# Nanobody design against rainbow trout ladderlectin

Target, the C-type lectin domain of ladderlectin from Oncorhynchus mykiss: GSRCFMFVETARSWPLAERHCVSLGANLASVHSSAEYQFLQEVVASKTGGFSTPWIGGFDAVQDRLWFWSDGSEFDYQNWKKGEPNNSGGREPCIVINWRDEYRWNDINCGNSFPSGVLQ

Starting nanobody, numbered sequentially along the chain: EVQLVESGGGTVQPGGSLRLSCEVSGTGVSIILVGWDRQAPGKQRELVATIDEDGSTTYADSVKGRFAISRDKDKNTVYLEMNNLKPEDTAVYYCDVFYLNLPPRRMELSWGQGTQVTVSS

In silico complex, binder last:
Amino acid sequence: GSRCFMFVETARSWPLAERHCVSLGANLASVHSSAEYQFLQEVVASKTGGFSTPWIGGFDAVQDRLWFWSDGSEFDYQNWKKGEPNNSGGREPCIVINWRDEYRWNDINCGNSFPSGVLQ
Amino acid sequence: EVQLVESGGGTVQPGGSLRLSCEVSGTGVSIILVGWDRQAPGKQRELVATIDEDGSTTYADSVKGRFAISRDKDKNTVYLEMNNLKPEDTAVYYCDVFYLNLPPRRMELSWGQGTQVTVSS
């Protein structure tokens, strides 16, 4: 019961988004079940009236293509769009949700600017 | 563990310049961003500038064109060149480091004790 999701409208790169959250005692959201994902999507929809595409706390360790949550929790749930993650080019991607018409996860360059799904 | 030491603060007249330095030391971490925050009396802390491992920078709108952040990897030091200083730049400036702590693997933010910058006639 203490997992509280929030939506932060201000668009930032992933590192700046996570830094912002950490400065407030929070993190970008980790997601550990389909029920949690659905709830996060509902929070986003309630704040935006639609299907915004925010960052969440997932990032890829370049060396081993291992996914991690920025809050240190176990990466034990995945909801990738078909064909994702697509680590072509060897980039260090980060996760956005509600990607396109499947409303699932996409890996994208962490320097892009998106709103944030936040867990406090 | 990460330690940060800021220096270079002082008092200058409007239009003057200062260079702040931040020496970063630590083990068991992967540094993602180094930056500068500032806090004026009675105001909230404000992110001023950041620099990442690739040298990409960001700036607050209030300092764009006047401040420049840079890094000397050999000295583990990040600099903030502050030009055309204004009274509203008066604040305590904090160096900060955003990093991945390797055990436990979690993103963390640390900052130093701060260095005072005063812009007055």
């Amino acid at each position: 019961g203490s997992r509280c999701f929030m939506f932060v409208e201000t668009a930032r790169s992933w590192p700046l988004a996570e830094r912002h959250c950490v400065s407030l005692g929070a993190n970008l959201a980790s997601v550990h079940s389909s029920a949690e994902y659905q709830f996060l999507q509902e929070v986003v929809a309630s704040k935006t009236g639609g299907f915004s595409t925010p960052w969440i706390g997932g990032f890829d360790a370049v060396q081993d293509r291992l996914w991690f949550w920025s809050d240190g929790s176990e990466f034990d749930y995945q909801n990738w769009k078909k064909g994702e993650p697509n680590n072509s080019g060897g980039r260090e991607p980060c996760i956005v949700i509600n990607w396109r018409d499947e409303y699932r996860w996409n890996d994208i360059n962490c320097g892009n600017s998106f709103p944030s799904g936040v867990l406090q | 563990e990460v330690q940060l030491v800021e220096s270079g603060g002082g008092t200058v007249q409007p239009g003057g310049s200062l260079r702040l330095s931040c020496e970063v030391s630590g083990t068991g971490v992967s540094i993602i961003l180094v930056g500068w925050d500032r806090q004026a009396p009675g105001k909230q802390r404000e992110l001023v500038a950041t620099i990442d491992e690739d040298g990409s920078t960001t700036y607050a709108d209030s300092v764009k064109g006047r401040f420049a952040i840079s890094r000397d990897k050999d000295k583990n030091t990040v600099y903030l060149e502050m030009n055309n200083l204004k009274p509203e730049d008066t604040a305590v400036y904090y160096c900060d480091v955003f990093y991945l702590n390797l055990p436990p693997r979690r993103m963390e933010l640390s900052w130093g004790q701060g260095t005072q910058v005063t812009v007055s006639s």

Every structure and binding effect described here is a computational prediction, not a measurement.

## Along the target helix and its neighboring loops

The first step, I32T+L33F+E108T+L109I, is predicted to weaken binding greatly. In the starting design, binder Leu33 rests on target Pro15 and Leu16, and binder Leu109 on target Arg19 and Ser23, while Ile32 and Glu108 only graze the same helix. The variant has no reliable pose, so the damage cannot be traced to one swap.

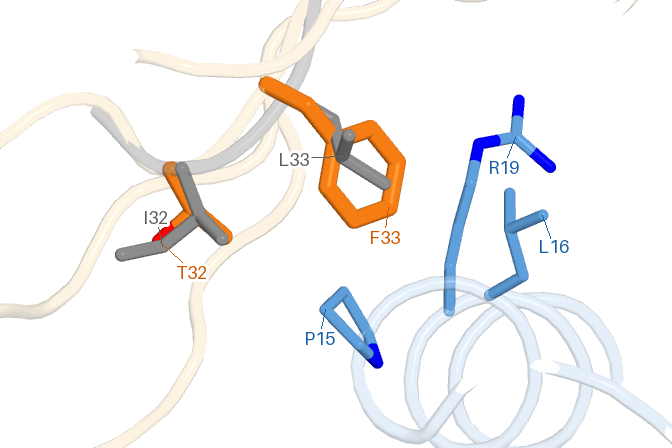
L33F and I32T, laid onto the earlier pose by target Pro15, Leu16 and Arg19, with old side chains gray, new ones orange and target residues blue. In every panel, a dashed line is a polar contact in that particular model; the text goes by what most predictions agree on, which may be fewer bonds.

With T58K+L100A+R105K+R106G, binding is expected to decrease relative to the working design, still the starting sequence. Ala100 loses the contact that leucine makes with target Phe59. Binder positions 58, 105 and 106 trade packing on target Leu16, Phe68 and Asp71 for glancing contacts. Binder Pro104 picks up Phe68, but apparently cannot make up for so much lost surface.

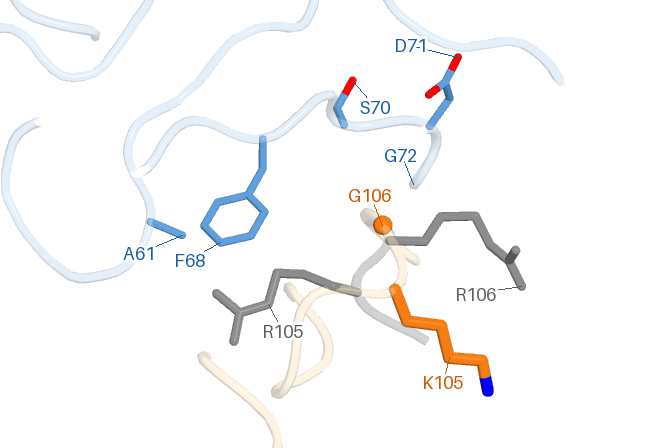
R106G and R105K near target Phe68, Ser70, Asp71 and Gly72.

I32W+E53S+F98M+L100F strengthens predicted binding and becomes the working design. Where binder Ile32 only brushes target Pro15, tryptophan covers Trp14, Pro15, Phe59, Cys94 and Cys110. Binder Phe100 reaches target Phe68 as well as Phe59, and binder Thr50 settles on target Leu16. Met98 keeps the old contacts, and position 53 stays off the target. Broad rings on a nonpolar patch plausibly explain the gain, though no swap is isolated.

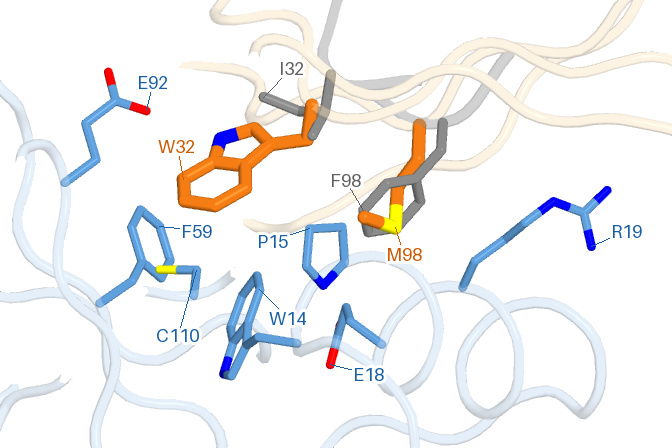
I32W and F98M among target Trp14, Pro15, Glu18, Arg19, Phe59 and Cys110.

The D96S+F100W+R105L+L109Y variant is predicted to bind less strongly. Binder Asp96 forms a salt bridge with target Arg19, which serine hardly reaches. Tyr109 hydrogen-bonds to that arginine but leaves target Ser23, Trp100 adds target Ala61, and Leu105 stays on target Phe68. Binder Asp54 gains a salt bridge to target Arg91, while binder Met107 loses target Glu18. Removing a charged partner of Arg19 is one likely cost.

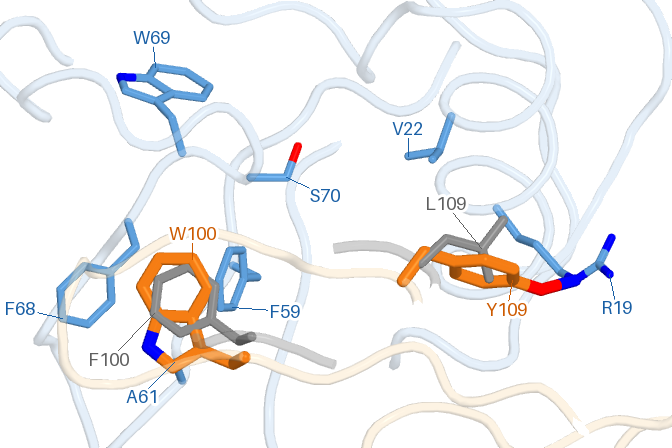
F100W and L109Y with target Arg19, Val22, Phe59, Ala61 and Phe68.

L33F alone renders the binder less potent in the predictions. Leucine at this CDR1 position lies across target Pro15, Leu16 and Arg19, whereas phenylalanine retains only Pro15 and Arg19. A rigid, flat ring may fit this part of the helix less well than a smaller branched chain.

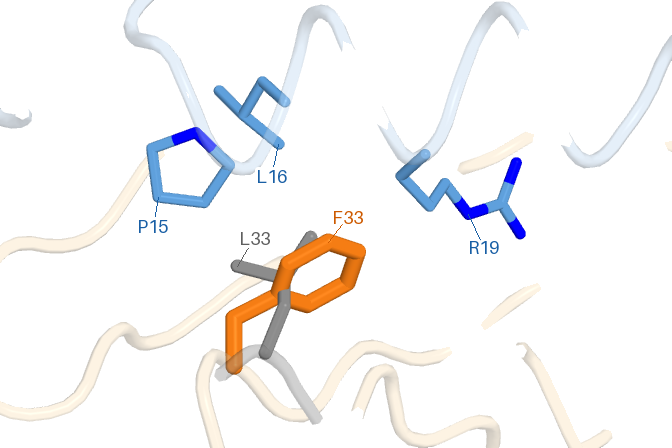
L33F against target Pro15, Leu16 and Arg19.

## CDR2 and the CDR3 contacts

What S56K does to predicted binding is leave it about as it is, and the swap is not kept. Binder Ser56 in CDR2 has no lasting contact, while lysine reaches the backbone of target Gly111. The resulting hydrogen bond may do little more than repay the cost of shedding water and holding a flexible chain still.

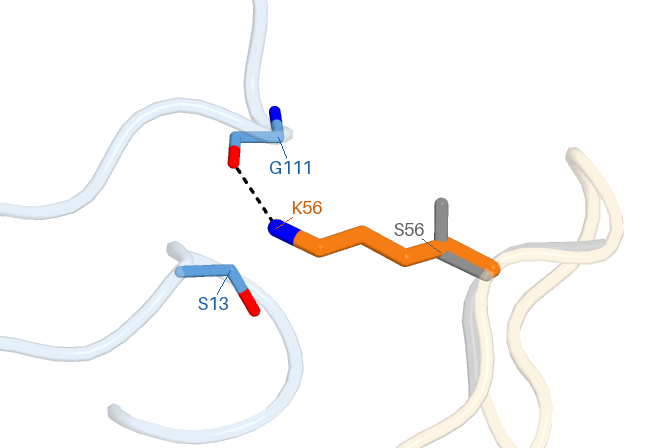
S56K near target Ser13 and Gly111.

Once S56K+M98L+P104T+R105P is considered, binding is expected to increase, and all four swaps enter the working design. Lys56 again bonds to target Gly111. Like methionine, Leu98 lies on target Pro15, Glu18 and Arg19; Pro105 keeps target Phe68, and Thr104 gives up a faint touch on target Gly72. These contacts hardly explain the gain. Since S56K alone changes little, the CDR3 swaps probably matter, perhaps through a snugger leucine or a stiffer loop.

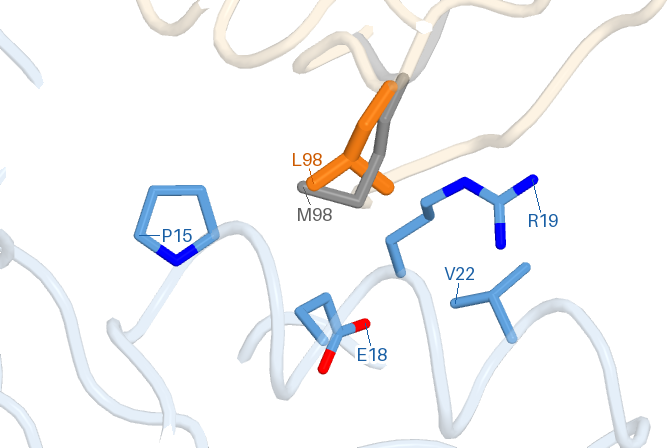
M98L beside target Pro15, Glu18, Arg19 and Val22.

T50V+F100R+L102I+R106H weakens modelled binding. Binder positions 50, 100 and 106 keep their partners, and position 102 still has none. Elsewhere, binder Trp32 loses target Cys94 and Cys110, and binder Leu47 leaves target Arg19, despite new packing on target Leu16 and Gly72. Arg100 puts a charge against target Phe59 and Phe68, which may suit them less than a neutral ring.

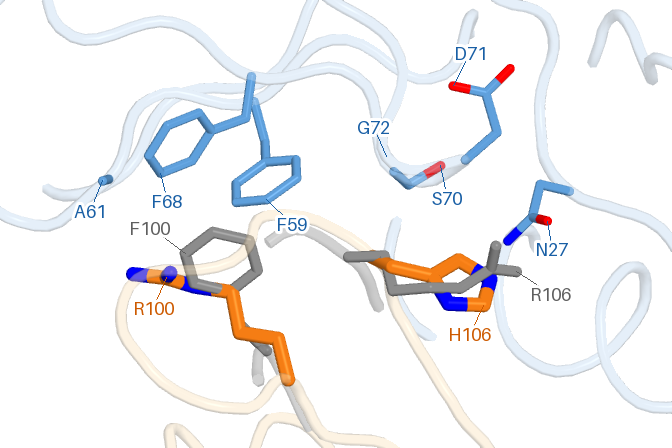
F100R and R106H near target Phe59, Phe68, Asp71 and Gly72.

The W32I+L33F+F100L+M107F variant is predicted to bind far less strongly, and no dependable pose emerges. It takes away both binder rings on target Phe59 and repeats the unfavorable Phe33. It also replaces binder Met107, which fits among target Trp14, Glu18, Phe59 and Ser70 and pairs backbone to backbone with Ser70. Phenylalanine may be too rigid there, but the swaps cannot be separated.

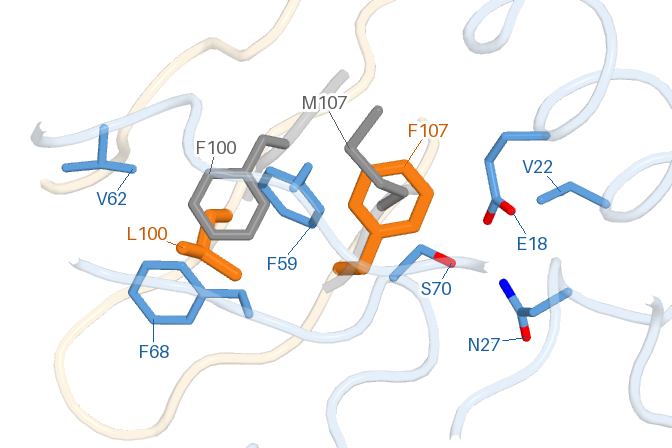
M107F and F100L with target Glu18, Val22, Phe59, Phe68 and Ser70.

R106Q renders the binder neither clearly more nor less potent in the model, so arginine stays. Arginine at this CDR3 position lies against target Asp71; glutamine does the same and also meets Gly72. The positive charge therefore seems dispensable, even beside an aspartate.

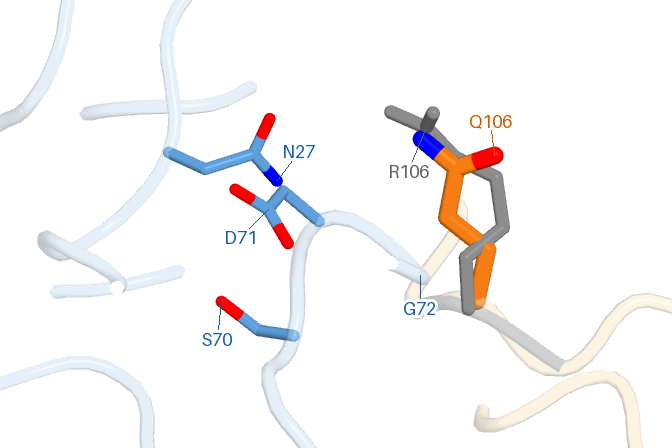
R106Q beside target Asn27, Ser70, Asp71 and Gly72.

## CDR1 and the patch around target Phe59

What S30L does to predicted binding is strengthen it, and leucine joins the working design. Binder Ser30 has no steady partner, but leucine packs against target Ala61 and Val62, probably shielding these small nonpolar side chains from water. The interface shifts too: binder Trp32, Leu98 and Phe100 gain target Ala61, Val22 and Ser70, respectively, while binder Pro105, Met107 and Leu109 lose target Phe68, Phe59 and Val22.

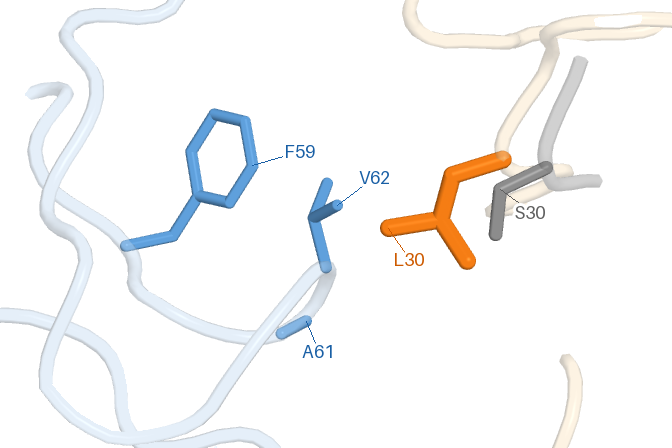
S30L near target Phe59, Ala61 and Val62.

With W32L+L33E+L102E+P105H, binding is expected to fall far below that of the working design. Leu32 keeps only target Trp14 from tryptophan's broad footprint, and Glu102 loses leucine's contact with target Val62. Glu33 forms a salt bridge with target Arg19, but the one from binder Asp37 disappears, suggesting that the acids compete. His105 gains target Phe68 and a backbone hydrogen bond to Gly72, apparently too little to offset the lost nonpolar cover.

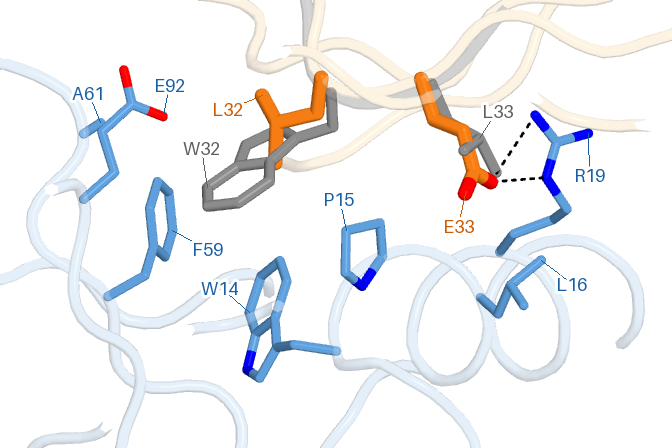
W32L and L33E among target Trp14, Pro15, Leu16, Arg19 and Phe59.

L30I+T50S+S53T+D54E weakens predicted binding. Ile30 keeps target Ala61 but misses Val62, and Ser50 slips almost clear of target Leu16. Binder Trp32 loses Ala61, and binder Leu102 moves from Val62 to target Phe68. Thr53 remains free, while Glu54 gains a salt bridge to target Arg91 and a hydrogen bond to target Asn109. The poorer packing seems to outweigh these polar additions.

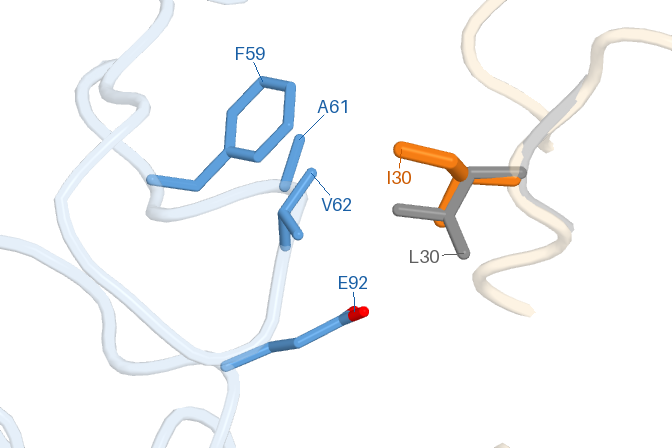
L30I beside target Phe59, Ala61 and Val62.

## Where CDR3 and CDR1 meet the helix

The K56L+F100L+M107V+L109G variant is expected to bind much more weakly, and its pose is unresolved. Leucine cannot make binder Lys56's hydrogen bond to target Gly111. The other swaps shrink three CDR3 side chains: Phe100 on the target's aromatic patch, Met107 between the helix and Ser70, and Leu109 on Arg19 and Ser23. Together they may leave too little surface to seat the loop.

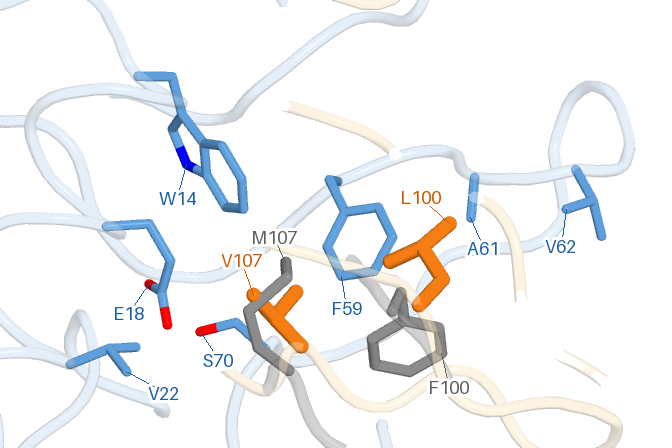
M107V and F100L with target Trp14, Glu18, Val22, Phe59 and Ser70.

L33I+D54I+D96T+L98V renders the binder less potent by prediction. Binder Ile33 and Leu47 both lose target Arg19, and Thr96 offers it only a hydrogen bond in place of a salt bridge. The shorter Val98 keeps Arg19 but loses target Pro15, Glu18 and Val22. Position 54 has no steady contact either way. A looser grip on the helix is the likely cause.

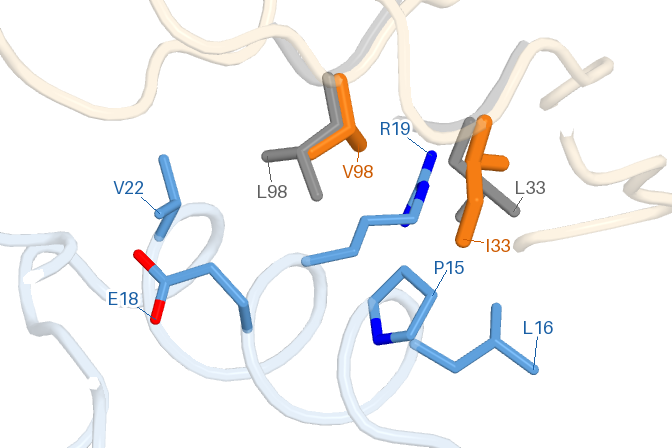
L33I and L98V along target Pro15, Leu16, Glu18, Arg19 and Val22.

What L33F does to predicted binding in this newer working design is weaken it again. This time phenylalanine keeps all of leucine's partners, target Pro15, Leu16 and Arg19, while binder Leu98 loses target Val22. Losing Leu16 therefore cannot explain both results; the ring's bulk may instead disturb how the binder sits on the helix.

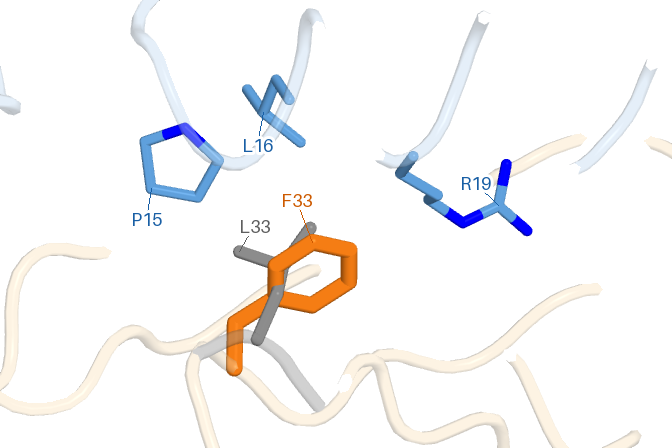
L33F next to target Pro15, Leu16 and Arg19.

With F100Y, binding is expected to stay roughly level, and phenylalanine is retained. Tyrosine preserves the packing on target Phe59, Phe68 and Ser70 and adds a hydrogen bond to the backbone of Trp69. Binder Leu102 and Pro105 also gain target Phe68 and Gly72. The hydroxyl appears tolerated, perhaps merely exchanging a bond to water for one to the target.

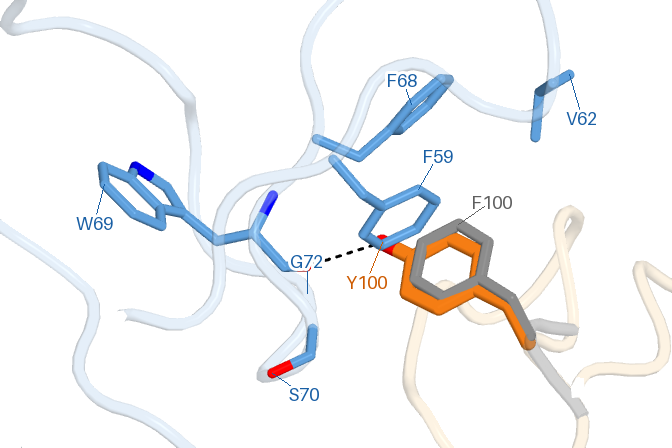
F100Y among target Phe59, Phe68, Trp69 and Ser70.

## The interface as a whole

The best design is the one reached with S30L. It carries S30L+I32W+E53S+S56K+F98L+L100F+P104T+R105P, has a confidently modelled interface, and is predicted to bind far more strongly than the start.

Its sequence: EVQLVESGGGTVQPGGSLRLSCEVSGTGVLIWLVGWDRQAPGKQRELVATIDSDGKTTYADSVKGRFAISRDKDKNTVYLEMNNLKPEDTAVYYCDVLYFNLPTPRMELSWGQGTQVTVSS

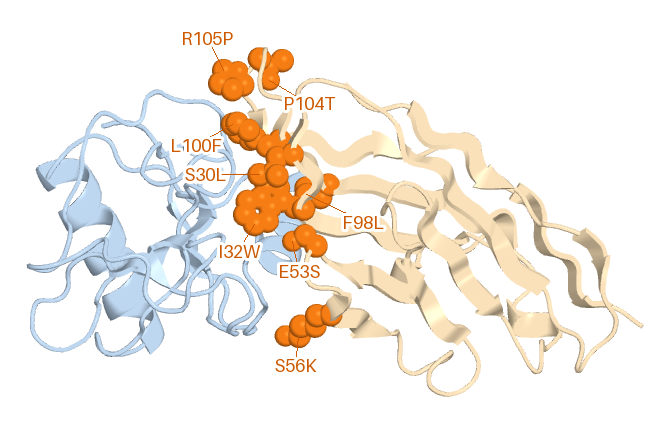
The whole final complex, with the target pale blue, the binder pale orange and side chains that differ from the start as orange spheres.

The predictions favor broad nonpolar cover of the target patch formed by Trp14, Phe59, Ala61, Val62 and Phe68. On the binder, that means leucine at 30, tryptophan at 32 and phenylalanine or tyrosine at 100, with Leu102 alongside. Only Leu30's benefit is isolated; the case for the rings rests on combined swaps.

Along the target helix, they favor leucines at binder positions 33, 98 and 109, with Thr50 against target Leu16. Target Arg19 is held by salt bridges from binder Asp37 and Asp96 and by packing from Leu47. Binder Met107 links the helix to target Ser70, and both variants that replace it, each with other swaps, lose a reliable pose. Position 106 accepts arginine or glutamine.

The clearest thing to avoid is phenylalanine at binder position 33. Shrinking the side chains at 32, 98, 100 or 107, or removing the charge at 96, also goes with weaker predicted binding, though always alongside other changes. Extra hydrogen bonds from positions 56 and 100 bring no clear gain alone, so the predictions favor preserving close nonpolar packing over adding polar contacts.